User: The target is a DUF6457 domain-containing protein from Brachybacterium, and the binder is a 93-residue minibinder.
Target sequence: MPRKDDPVTMATLRSFNAAMSAHLGMPQEVDDEVTEMYLALTGAVASEIVRPAAPFAGLFAGWLVGSGKAESLEDAAVMVAEAMRSVEFERPAEGEGPAENEGPAEGEER
Starting binder sequence: DEEEFDDIFELADLLLDKAYRAIRRIKRAARSGEISPEEARRLRRRALLYAILAIMFYLRARRARRSGERPRELGISLEDLRRLAARFEREFA
Structures and rankings alike are computed here, and no binding has been measured. Take the first mutant, L49D. What does the mutation do?

Expert: Predicted binding is greatly reduced, so the parent stays as it is. L49 sits on the binder's helix 2, where its greasy side chain rests against the target's E36. With D49 the model no longer settles on a trustworthy complex, so there are no new contacts to read. A likely reason is charge: aspartate puts a negative group where the target already has one.

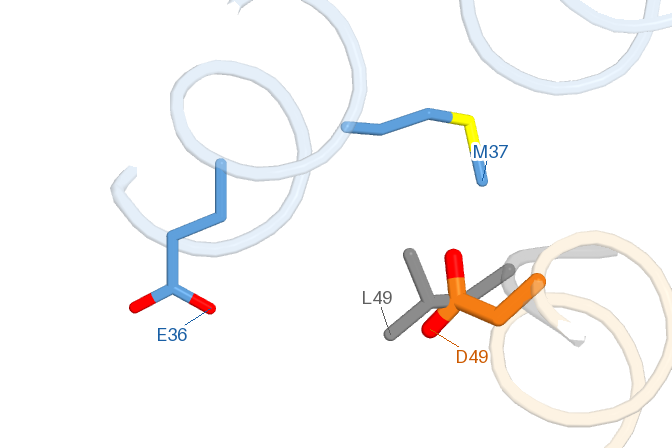
L49D on the binder, with the old side chain in gray, the new one in orange and the target's E36 and M37 in blue. In every panel, a dashed line is a polar contact in that particular model; the text goes by what most predictions agree on, which may be fewer bonds.

User: At the same position, what about L49P?

Expert: This mutant also ranks far worse in the predictions, and the parent is kept. Again no reliable complex is modelled. Proline carries no charge, so repulsion can't be the explanation this time. It does fit poorly in the middle of a helix, because it lacks the backbone NH that helices use for hydrogen bonding, and a disturbed helix 2 is the probable cause.

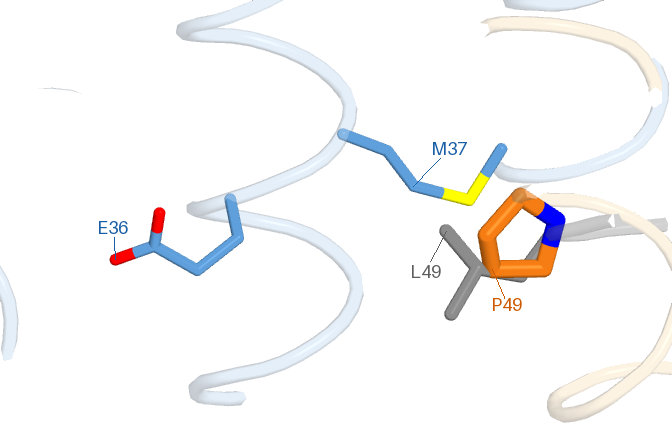
L49P on the binder, shown with the target's E36 and M37.

User: Now helix 1. What happens with L16Q?

Expert: The mutation is expected to hurt, and L16 stays. In the parent, L16 only grazes the target's E82 and R85. Q16 forms hydrogen bonds to both, yet the mutant still ranks worse. Elsewhere, the binder's I52 loses its contact with the target's L41. Perhaps swapping a greasy side chain for a polar one costs more here than the new hydrogen bonds return.

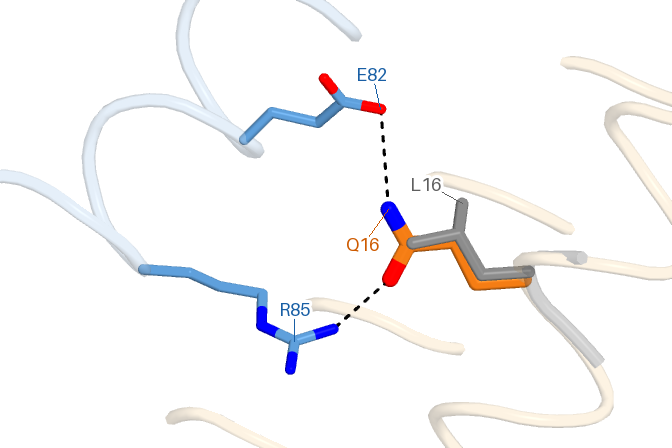
L16Q on the binder, shown with the target's E82 and R85.

User: Next is R46E, back on helix 2. Does reversing the charge matter?

Expert: Very much: predicted binding is strongly reduced, and R46 is retained. The arginine makes only slight contact with the target's E33, but the glutamate leaves the model without a dependable complex. A negative side chain near a negative target residue should repel it, which is the simplest inference.

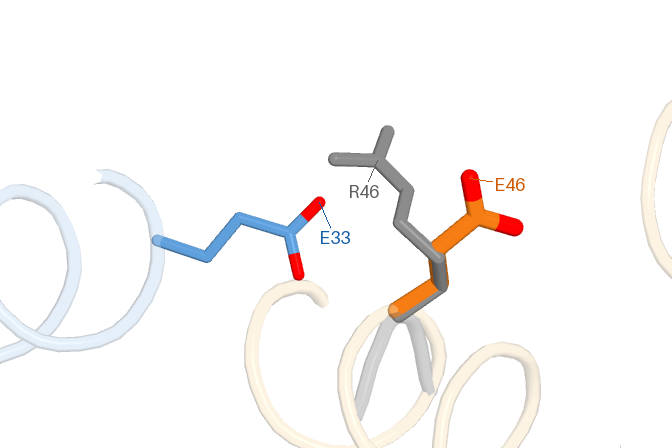
R46E on the binder, shown with the target's E33.

User: And its neighbor, R45N?

Expert: Predicted binding falls sharply here too, so R45 remains in the parent. This arginine forms salt bridges with the target's D31, E33 and E74, and its long side chain also lies against E33 and E74. Asparagine is shorter and uncharged, so it can't replace those salt bridges. That loss probably explains much of the drop, though the mutant has no confident model in which to check it.

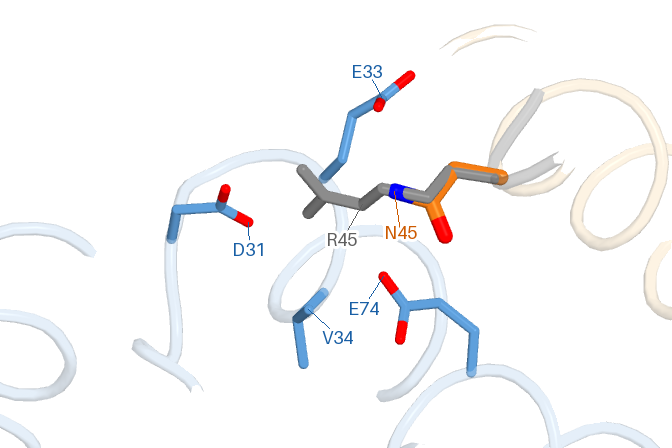
R45N on the binder, laid onto the earlier design's pose, with the target's D31, E33, V34 and E74.

User: Return to position 16. How does L16H do?

Expert: It ranks worse in the predictions, and leucine stays. H16 gains a hydrogen bond to the target's E82. The binder's R62 and R66 also pick up salt bridges with the target's E48, while R66 gives up the one it had with E94, and R63 comes near the target's R91, a like charge. As with glutamine, added polar contacts don't rescue the mutant, which fits the idea that this spot favors a greasy side chain.

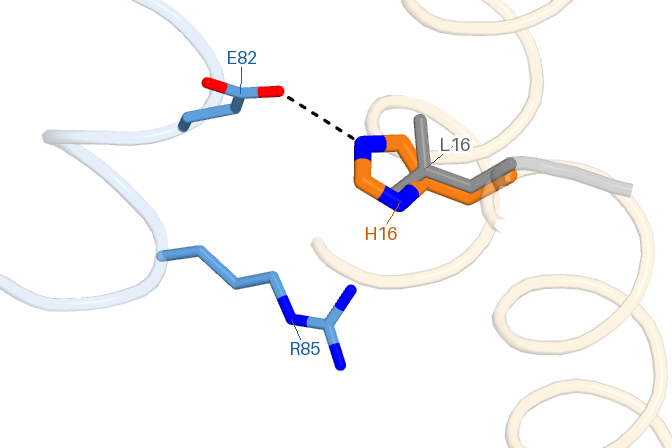
L16H on the binder, shown with the target's E82 and R85.

User: Further along helix 2, what does R60A do?

Expert: Predicted binding is improved, so A60 is carried forward into a new parent. R60 had a hydrogen bond to the target's S47 and lay against E48; A60 has no steady contact with the target. The binder's R63 now touches S47, while R66 loses its salt bridge with E94. On balance these changes don't explain the gain. They do show that a visible hydrogen bond isn't always worth keeping.

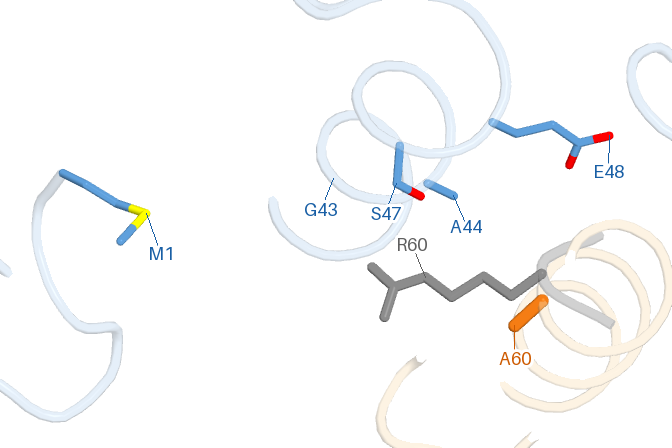
R60A on the binder, shown with the target's M1, G43, A44, S47 and E48.

User: With A60 in place, what about A51T?

Expert: This one is expected to hurt, and A51 is kept. Both the alanine and the threonine sit against the target's V78. Around the mutation, the binder's I52 also reaches V78 and M56 reaches the target's M1, but R63 lets go of S47. Threonine is bulkier and more polar than alanine, so it may suit this close, greasy contact less well.

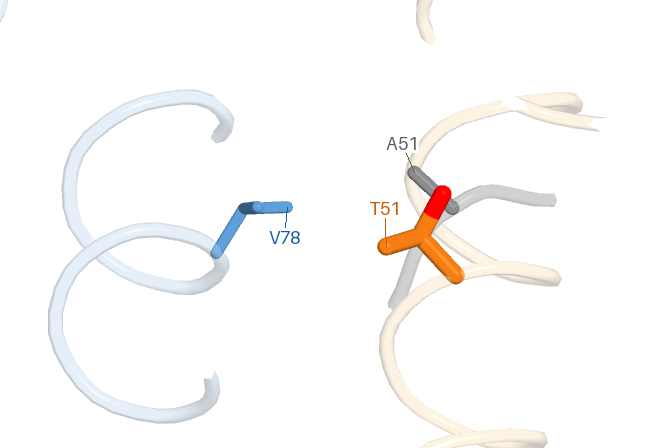
A51T on the binder, shown with the target's V78.

User: L48 is nearby on the same helix. What does L48F do?

Expert: The mutant ranks far worse by prediction, so the parent keeps L48. The leucine lies against the target's E74 and V78. Phenylalanine touches both and adds M37 and D75, but the binder's R44 loses its salt bridge with the target's E71. The larger ring may simply be too big for the space, so that more contact doesn't mean a better fit.

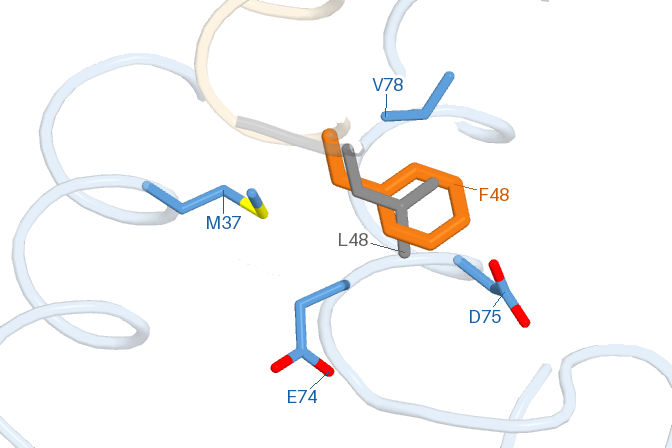
L48F on the binder, shown with the target's M37, E74, D75 and V78.

User: Then R44 itself: what does R44H do?

Expert: Predicted binding is essentially unchanged, and the parent stands. R44 makes salt bridges with the target's E71 and D75; H44 keeps only a hydrogen bond to D75. Meanwhile the binder's K27, on a different part of the chain, forms a salt bridge with E71. That substitute positive charge may be why the loss costs so little.

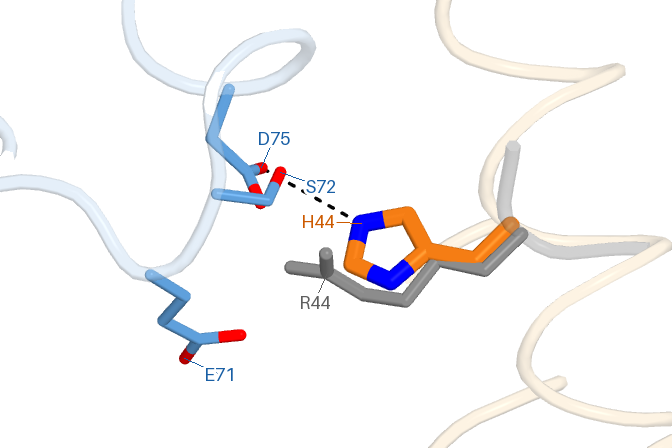
R44H on the binder, shown with the target's E71, S72 and D75.

User: Now a double mutant, R45T with L49T. How does the pair fare?

Expert: It ranks worse in the predictions, and neither mutation is adopted. T45 still touches the target's E33 and E74 and hydrogen-bonds to E74, but the salt bridges of R45 are gone. T49, like L49 in this parent, only brushes M37. The binder also shifts on the target: its R41 now forms salt bridges with D31 and E74, while R44 loses E71 and R63 loses S47. Losing the charge at position 45 is a plausible cause, but the two mutations were made together, so their effects can't be separated.

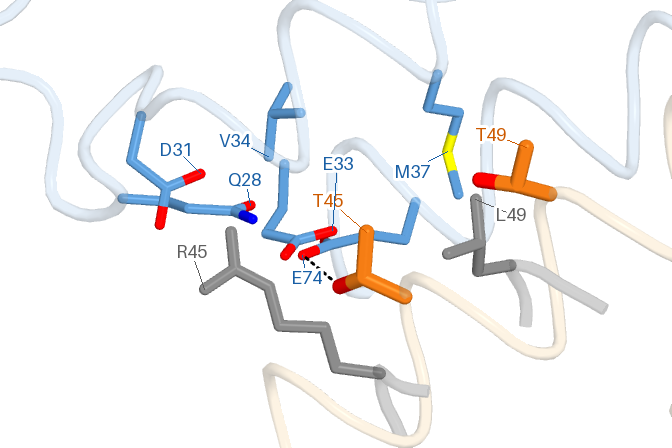
R45T and L49T on the binder, shown with the target's Q28, D31, E33, V34, M37 and E74.

User: What about a subtle one, L59I?

Expert: Predicted binding is reduced, so L59 stays. Both side chains touch the same target residues, E48, M84 and R85, so the contacts don't account for the drop. The two are equally greasy and equal in size, differing only in where they branch, so shape may be what matters.

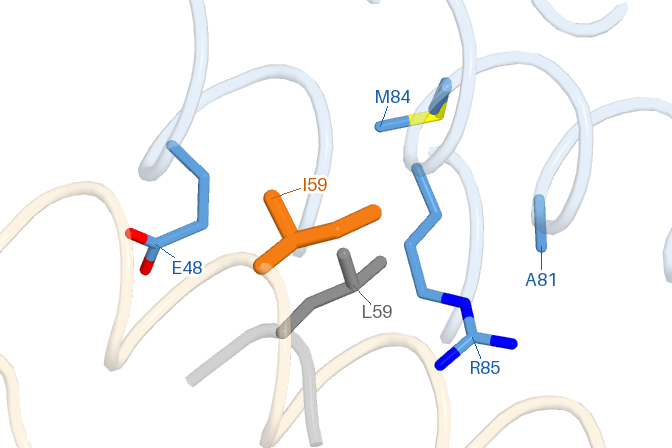
L59I on the binder, shown with the target's E48, A81, M84 and R85.

User: Another pair: M56L with R63N?

Expert: Together they are expected to help, and both are carried forward. L56 covers the same target residues as M56 did: A40, L41 and A44. N63 keeps its contact with E48 but loses R63's touch on S47 and its hydrogen bond to the S47 backbone. The backbone of the binder's A60 now hydrogen-bonds to E48. Nothing here shows which mutation brings the gain, and the contacts don't settle it.

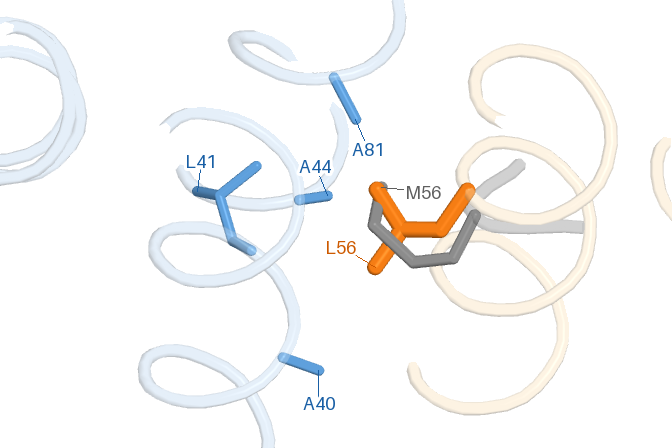
M56L on the binder, shown with the target's A40, L41, A44 and A81.

User: From that new parent, what does I52L do?

Expert: Predicted binding is improved again, and L52 joins the parent. I52 rested on the target's M37, L41, A77 and A81. L52 keeps M37 and A77, gives up L41 and A81, and reaches V78 instead. Both side chains are greasy and the same size, so the contact list alone doesn't explain the gain; a better match of shape is only a guess.

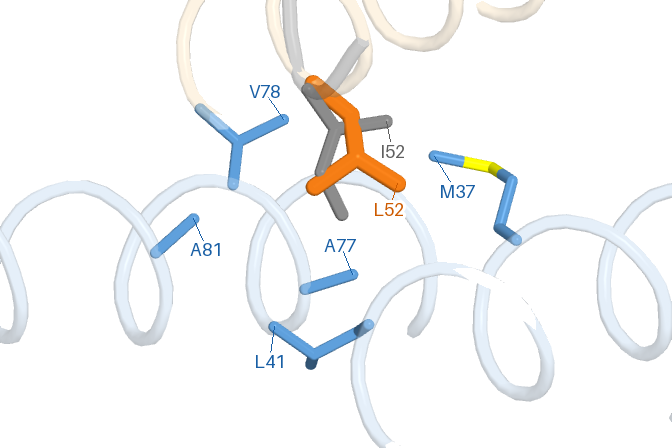
I52L on the binder, shown with the target's M37, L41, A77, V78 and A81.

User: One turn further along helix 2, what about I55D?

Expert: It ranks worse by prediction, and I55 is kept. The isoleucine lies against the target's A81, E82 and R85. D55 still touches all of them and gains a salt bridge with R85, but it also places its negative charge close to E82. The binder's Y20 loses its contact with V78 as well. Trading a greasy side chain for a charged one beside A81 and E82 probably outweighs the new salt bridge.

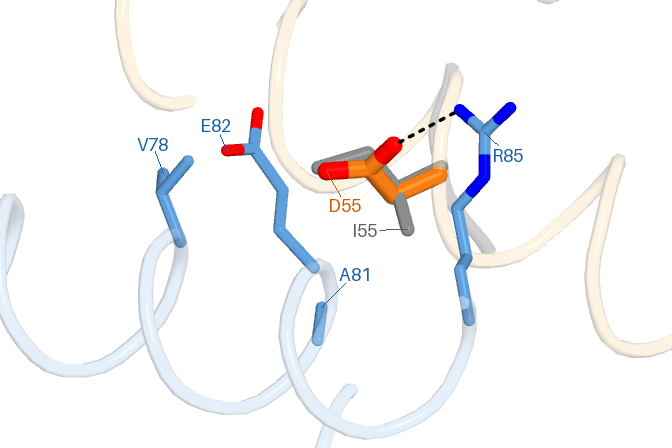
I55D on the binder, shown with the target's V78, A81, E82 and R85.

User: And D6R, on helix 1?

Expert: Predicted binding is about the same, so the parent isn't changed. Neither D6 nor R6 has a steady contact with the target, which fits the lack of effect even though the charge is reversed.

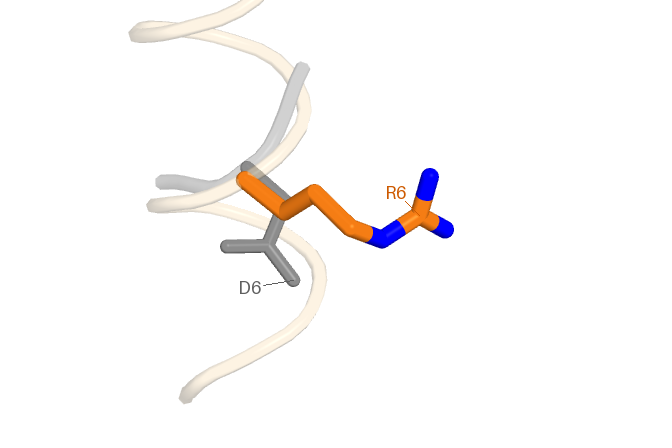
D6R on the binder, with no target residue close enough to be drawn.

User: Which design comes out best overall?

Expert: The parent carrying R60A, M56L, R63N and I52L. It is predicted to rank far better than the starting design, and its modelled interface is confident.
Best binder sequence: DEEEFDDIFELADLLLDKAYRAIRRIKRAARSGEISPEEARRLRRRALLYALLAILFYLAARNARRSGERPRELGISLEDLRRLAARFEREFA

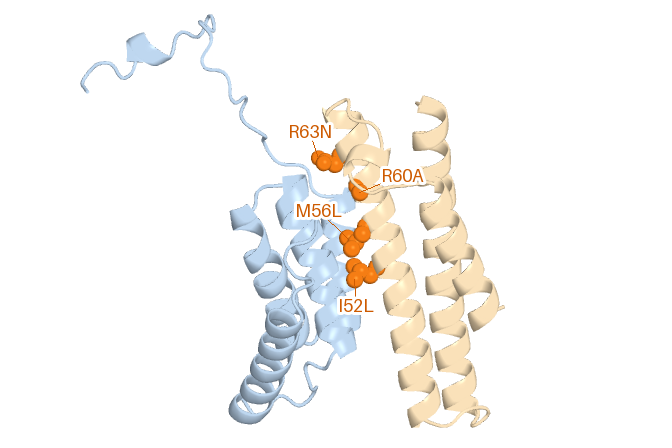
The whole complex, with the target in pale blue, the binder in pale orange and the side chains that differ from the start as orange spheres.

User: So what does this target want from a binder?

Expert: The predictions favor a helix with a positive end and a greasy middle. At the positive end, R45 faces the target's acidic D31, E33 and E74. Arginine is the safest choice there: asparagine ranks far worse, and threonine does worse in a double mutant. A negative charge at 46 is to be avoided. Position 44 is more forgiving, since histidine is tolerated.

Along the middle, L48, A51, L52, I55, L56 and L59 cover a largely greasy strip of the target running from M37 and A40 through V78 to M84. Here fit seems to count as much as greasiness. Leucine is favored over phenylalanine at 48 and over isoleucine at 52 and 59, alanine over threonine at 51, and isoleucine over aspartate at 55. Leucine at 56 looks suitable, but it was only tried together with R63N. Position 49 should avoid aspartate and proline, and on helix 1, position 16 favors leucine over glutamine or histidine.

Alanine is preferred to arginine at 60, despite the lost hydrogen bond. The modelled contacts of D13 and R62 with R85, and of Y20 with E82, look useful, but no mutation tests them. The broader lesson is that a new polar contact doesn't make up for a side chain that suits its surroundings poorly.